User: What is the target?

Reply: It is a DUF861 domain-containing protein from Subtercola, possibly one domain of a larger chain. The site spans largely hydrophobic strand residues and neighbouring loops.

User: The binder is a 73-residue minibinder, and these are the sequences.

Target: MTPMNEEFDRVRDTNTADAPWEPIDEVDVVGGHPSTRTLLLFESAGPVEAGIWEMSEGAARDVEVDEVCLILAGRASLAINDHPPVEIAAGSFVTLRAGDRTVWTVHQSLRKLYIVTTL

Starting binder: SEEEVERLKKKIEQIESNLEYLASLKKKREEEKKKADEDDKEGYQFAIDIIDYMKEKLKEKLEKKKEQLKKAQ

How should I read the results?

Reply: All structures and outcomes are computed, and none is confirmed by experiment. Each design mutates the parent sequence, meaning the best binder so far, and is compared with it. The starting binder has no reliable predicted placement on the target.

User: What does Ile50Val + Tyr53Glu + Lys71Glu do?

Reply: It underperforms in silico. These second-helix mutations trim one side chain and add two acids, but neither version docks convincingly, so contacts cannot explain the result.

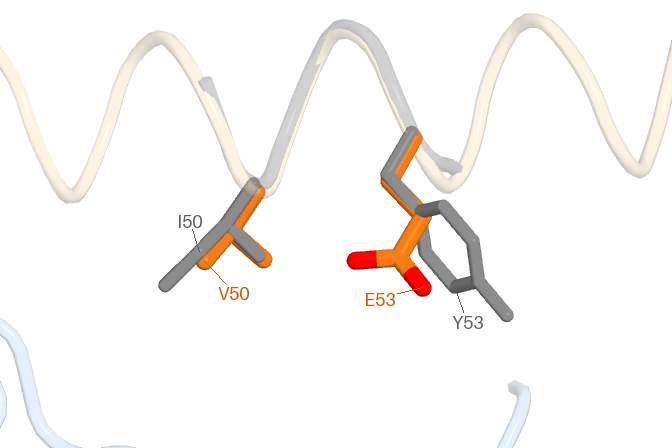
Ile50Val and Tyr53Glu, with no target residue close enough to draw; close-ups show old side chains gray, new ones orange and target residues blue. The close-ups each come from a single predicted structure, whose polar contacts are dashed; only those that persist from model to model count as bonds in the text.

User: And Asn18Asp + Asp49Glu?

Reply: The pair is predicted to diminish binding. The first helix gains a charge and an acid on the second lengthens, while the placement stays uncertain.

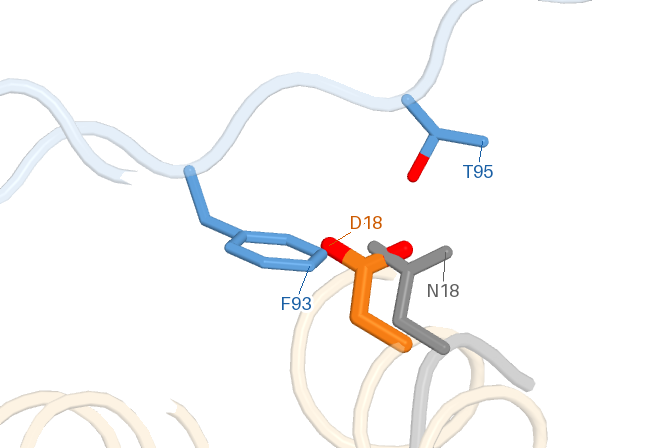
Asn18Asp with target Phe93 and Thr95.

User: What about Asn18Asp + Glu56Lys?

Reply: This also underperforms in silico. It includes a charge reversal on the second helix, with no dependable interface to interpret.

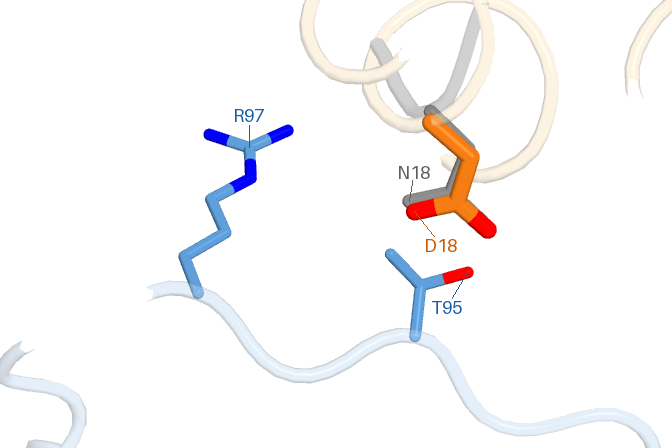
Asn18Asp with target Thr95 and Arg97.

User: And Asn18Asp + Asp39Lys + Glu56Lys?

Reply: Predicted binding diminishes. Turning another second-helix acid into lysine still yields no settled pose, so the starting binder remains the parent sequence.

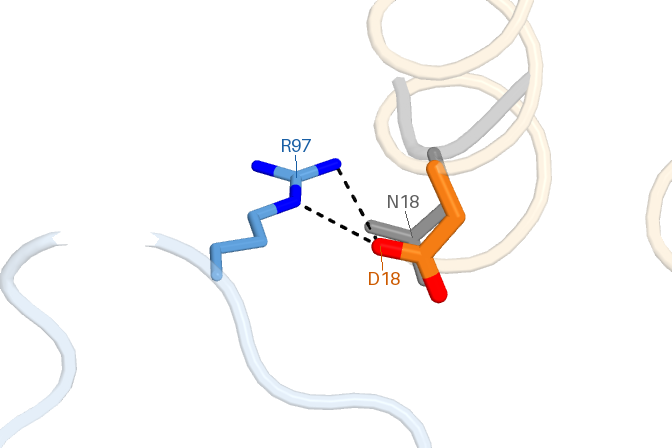
Asn18Asp with target Arg97.

User: How does Phe46Met + Ile50Val + Lys61Tyr fare?

Reply: It outperforms in silico and becomes the parent sequence. A credible pose appears along the second helix: Met46 lies against target Arg12 and Phe42, Val50 against target Ala50, Leu113 and Ile115, and Tyr61 against target Ala90 and Gly91. Flexible methionine and compact valine may fit more easily, and a ring can cover small residues, but the credit is shared.

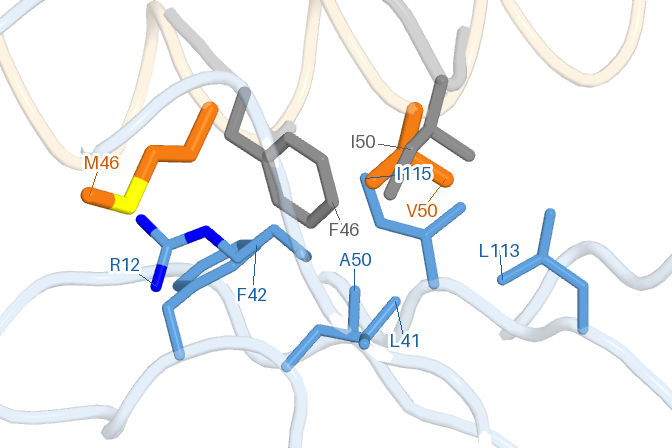
Ile50Val and Phe46Met with target Arg12, Phe42, Ala50, Leu113 and Ile115.

User: What happens with Tyr21Gly + Tyr61Phe?

Reply: The design underperforms in silico, and its placement becomes uncertain. In the parent sequence, first-helix Tyr21 covers target Val68 and Phe93. Glycine removes that ring and may loosen the helix, while Phe61 drops a hydroxyl near target Ala90 and Gly91. Either could matter.

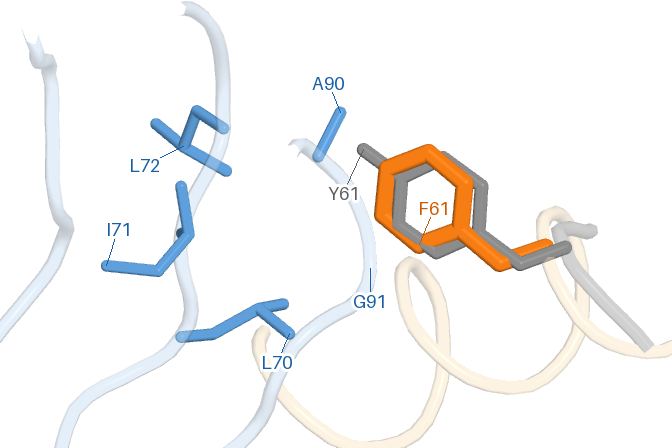
Tyr61Phe with target Leu70, Leu72, Ala90 and Gly91.

User: And Tyr44Val + Met46Trp + Leu58Lys?

Reply: These are predicted to diminish binding sharply, and no reliable pose survives. Valine shrinks the side chain meeting target Pro47, tryptophan adds bulk by target Arg12 and Phe42, and lysine puts charge where leucine meets target Leu70, probably a poor match.

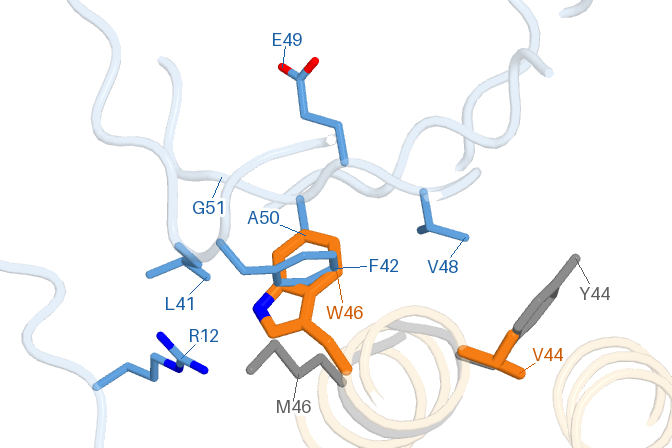
Met46Trp and Tyr44Val with target Arg12, Leu41, Phe42 and Val48.

User: What about Leu22Tyr + Met46Thr + Met54Lys?

Reply: It underperforms badly in silico and no longer docks clearly. The parent's Met54 nestles among target Val68, Cys69, Leu70, Leu113 and Tyr114, where burying a charge is probably costly. The design also enlarges Leu22 beside target Phe93 and shortens Met46 beside target Phe42.

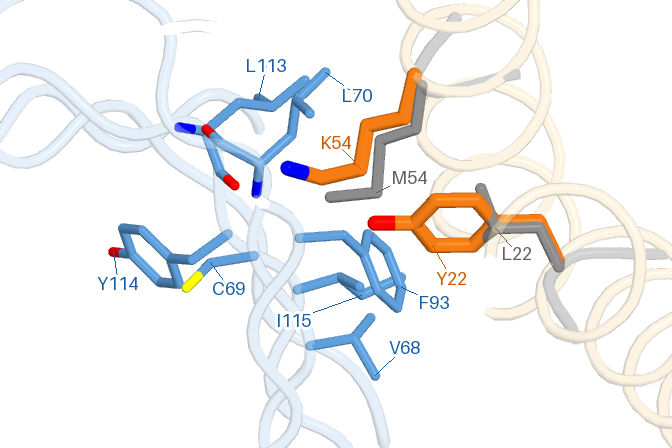
Met54Lys and Leu22Tyr with target Val68, Leu70, Phe93 and Leu113.

User: How about Arg29Leu + Asp49Glu?

Reply: This is predicted to boost binding and becomes the parent sequence. On the first helix, Arg29 only grazes target Thr117, whereas Leu29 rests on target Val48 and Leu119. Neither acid at 49 makes a lasting contact, so hydrophobic packing is the likelier, though unproven, cause. The binder also shifts: its Ala47 reaches target Phe42 and its Leu58 trades target Leu70 for Phe93, while its Tyr21 leaves target Phe93 and its Tyr61 leaves target Ala90.

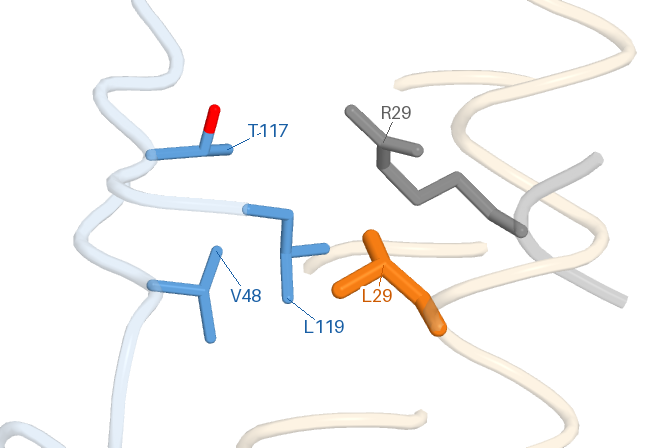
Arg29Leu with target Val48, Thr117 and Leu119.

User: What does Leu22Trp + Gly43Ile + Tyr53Trp do?

Reply: Predicted binding diminishes greatly, with no trustworthy pose. In the parent sequence, Leu22 meets target Phe93, second-helix Gly43 skims target Phe42, and Tyr53 contacts target Phe8, Leu70 and Leu113. All three grow, so crowding is plausible.

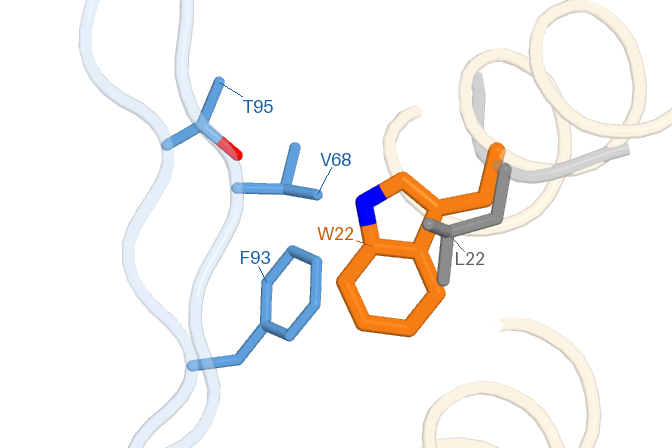
Leu22Trp with target Val68, Phe93 and Thr95.

User: And Asp40Pro + Tyr53Leu?

Reply: The pair underperforms heavily in silico and loses its defined placement. Asp40 only brushes target Ala45, but proline could disturb the second helix. Leucine may also fail to replace the tyrosine ring against target Phe8, Leu70 and Leu113.

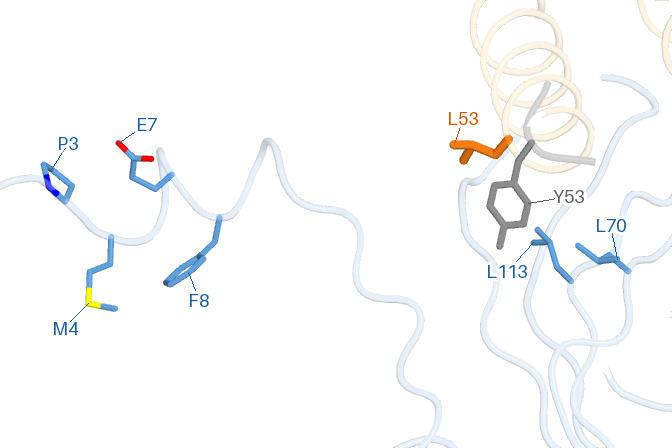
Tyr53Leu with target Phe8, Leu70 and Leu113.

User: What about Tyr21Trp + Glu32Arg + Met54Lys?

Reply: Binding is predicted to diminish steeply, and the pose is unresolved. Lysine again replaces the methionine in the hydrophobic patch around target Leu70 and Leu113, making it a suspect. However, the larger ring by target Val68 and the charge reversal near target Leu119 could contribute.

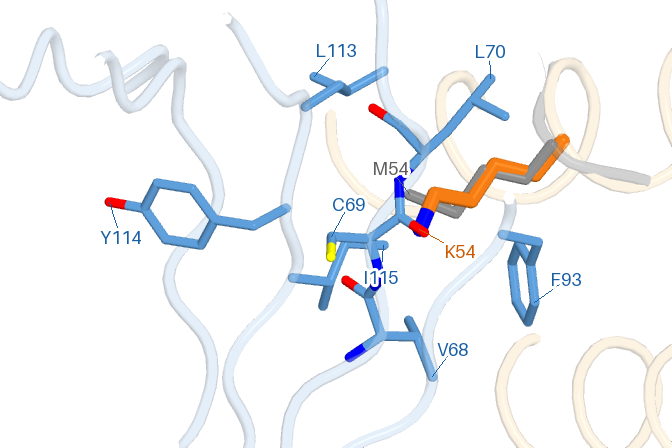
Met54Lys with target Val68, Leu70, Phe93, Leu113 and Ile115.

User: How does Asn18Asp + Glu32Lys + Lys57Ile fare?

Reply: It outperforms by a wide margin in silico and becomes the parent sequence. Lys57 contacts target Met4 and Leu70, while Ile57 sits on target Leu70 and Leu72, an uncharged match for two leucines. Where Glu32 grazes target Leu119, Lys32 hydrogen-bonds to the target's Thr118 backbone. Asp18 keeps asparagine's contact with target Phe93. No mutation can be credited alone.

The pose moves too. Binder Tyr21, Leu25 and Asp40 gain target Phe93, Val68 and Pro47 respectively, while binder Leu29, Ala47 and Met54 lose target Leu119, Phe42 and Val68.

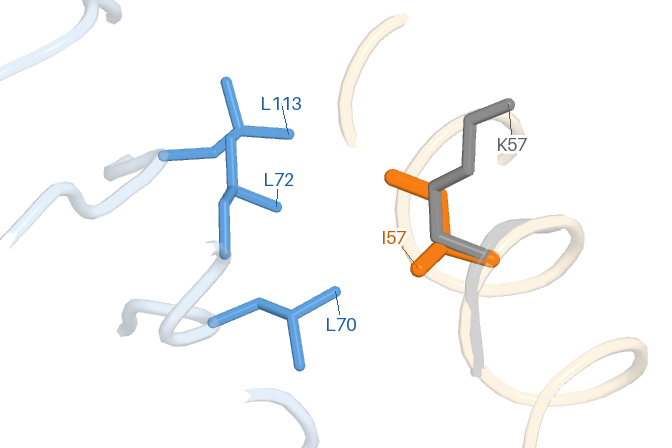
Lys57Ile with target Leu70, Leu72 and Leu113.

User: What happens with Tyr21Phe + Gly43Val + Met46Phe?

Reply: This underperforms severely in silico, without a convincing pose. Position 21 loses its hydroxyl by target Val68 and Phe93. Valine adds bulk near target Phe42, Ser44 and Val48, and a rigid ring replaces methionine against target Phe42, so that loop may be crowded.

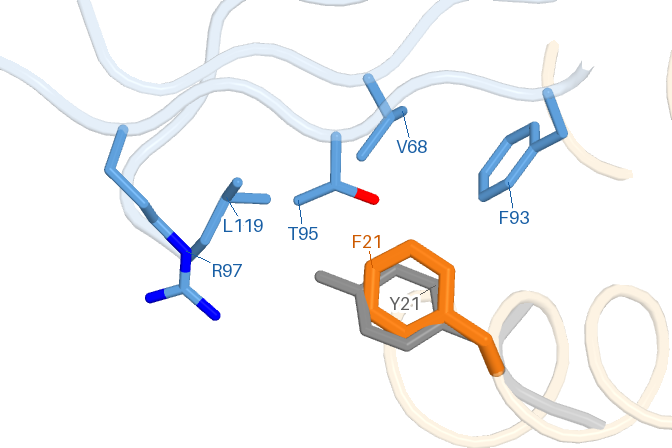
Tyr21Phe with target Val68, Phe93 and Thr95.

User: And Asp18Glu + Glu49Arg + Tyr61His?

Reply: They are predicted to diminish binding greatly, leaving the placement unclear. The acid by target Phe93 lengthens, the charge near target Met4 reverses, and a smaller, more polar ring replaces the one on target Ala90 and Gly91. The contacts single out no cause.

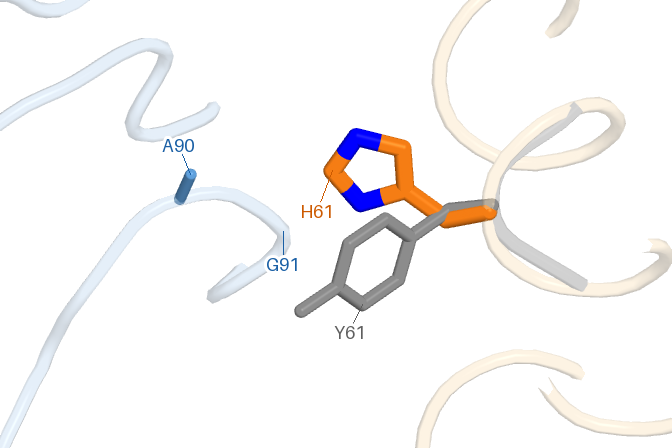
Tyr61His with target Ala90 and Gly91.

User: What about Met46Phe + Glu56Lys?

Reply: It underperforms markedly in silico, although it stays docked. Phe46 touches target Leu41 and Ala50 as well as methionine's partner Phe42, so extra contact need not help. Glu56 grazes target Arg10, whereas Lys56 holds no contact. Losing a favorable charge pairing might matter, as might the stiffer ring.

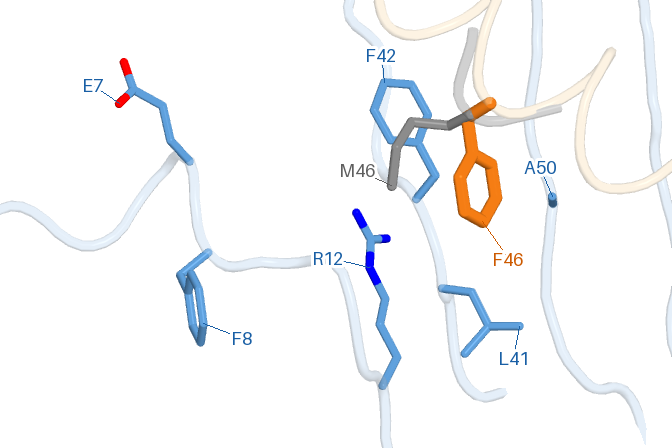
Met46Phe with target Leu41, Phe42 and Ala50.

User: How about Gly43Arg + Gln45Arg + Glu56Gly?

Reply: Predicted binding diminishes substantially. Unlike glycine, Arg43 lies along target Phe42, Ala45 and Gly46, hydrogen-bonding to the target backbone at Glu43 and Ala45. Gln45 has no stable partner, while Arg45 forms a salt bridge with target Asp9 but approaches target Arg12. Gly56 gives up the brush with target Arg10. Binder Tyr21 and Lys32 gain target Thr95 and Leu119 respectively, but Lys32 loses its hydrogen bond. That loss, repulsion or a loosened helix may outweigh the gains.

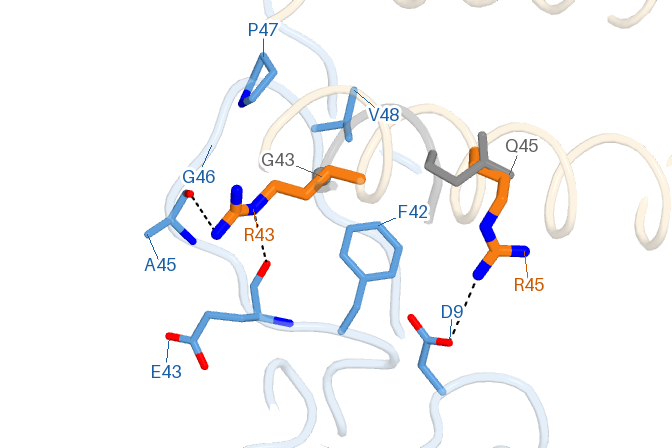
Gly43Arg and Gln45Arg with target Asp9, Phe42, Glu43, Ala45 and Gly46.

User: And Gly43Met + Gln45Val + Glu49Trp?

Reply: The design underperforms badly in silico and has no dependable pose. All three positions have little or no target contact in the parent sequence, and making them hydrophobic builds no clear interface. Methionine may crowd the target's Phe42 loop.

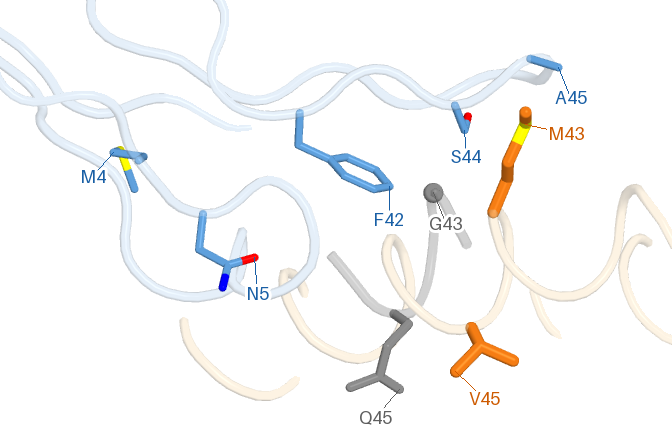
Gly43Met and Gln45Val with target Met4, Phe42, Ser44 and Ala45.

User: Which design is best overall?

Reply: The one carrying Asn18Asp + Arg29Leu + Glu32Lys + Phe46Met + Asp49Glu + Ile50Val + Lys57Ile + Lys61Tyr. It far outperforms the start in silico, with a confidently predicted interface.

Final binder: SEEEVERLKKKIEQIESDLEYLASLKKKLEEKKKKADEDDKEGYQMAIEVIDYMKEILKEYLEKKKEQLKKAQ

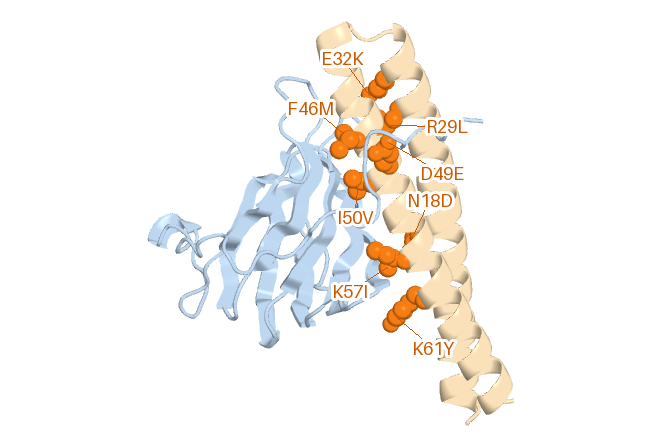
The final complex, with the target pale blue, the binder pale orange and side chains that differ from the start as orange spheres.

User: So what does this target want from a binder?

Reply: The predictions favor a hydrophobic face built from both helices. On the second, Val50, Ile51, Tyr53, Met54, Ile57 and Leu58 cover the target strands around Leu70, Leu72, Leu113 and Ile115. Flexible Met46 meets target Phe42, while tyrosines at 44 and 61 cover target Pro47 and Val48, and target Ala90 and Gly91, respectively. On the first, Asp18, Tyr21, Leu22 and Leu25 gather around target Phe93 and Val68, Leu29 meets target Thr117, and Lys32 donates a hydrogen bond to the target's Thr118 backbone.

They disfavor lysine at binder positions 54 and 58, larger residues at 22 and 43, and replacing Met46 or the tyrosines at 21, 53 and 61. Because every design changes several residues together, each single-position preference remains an inference.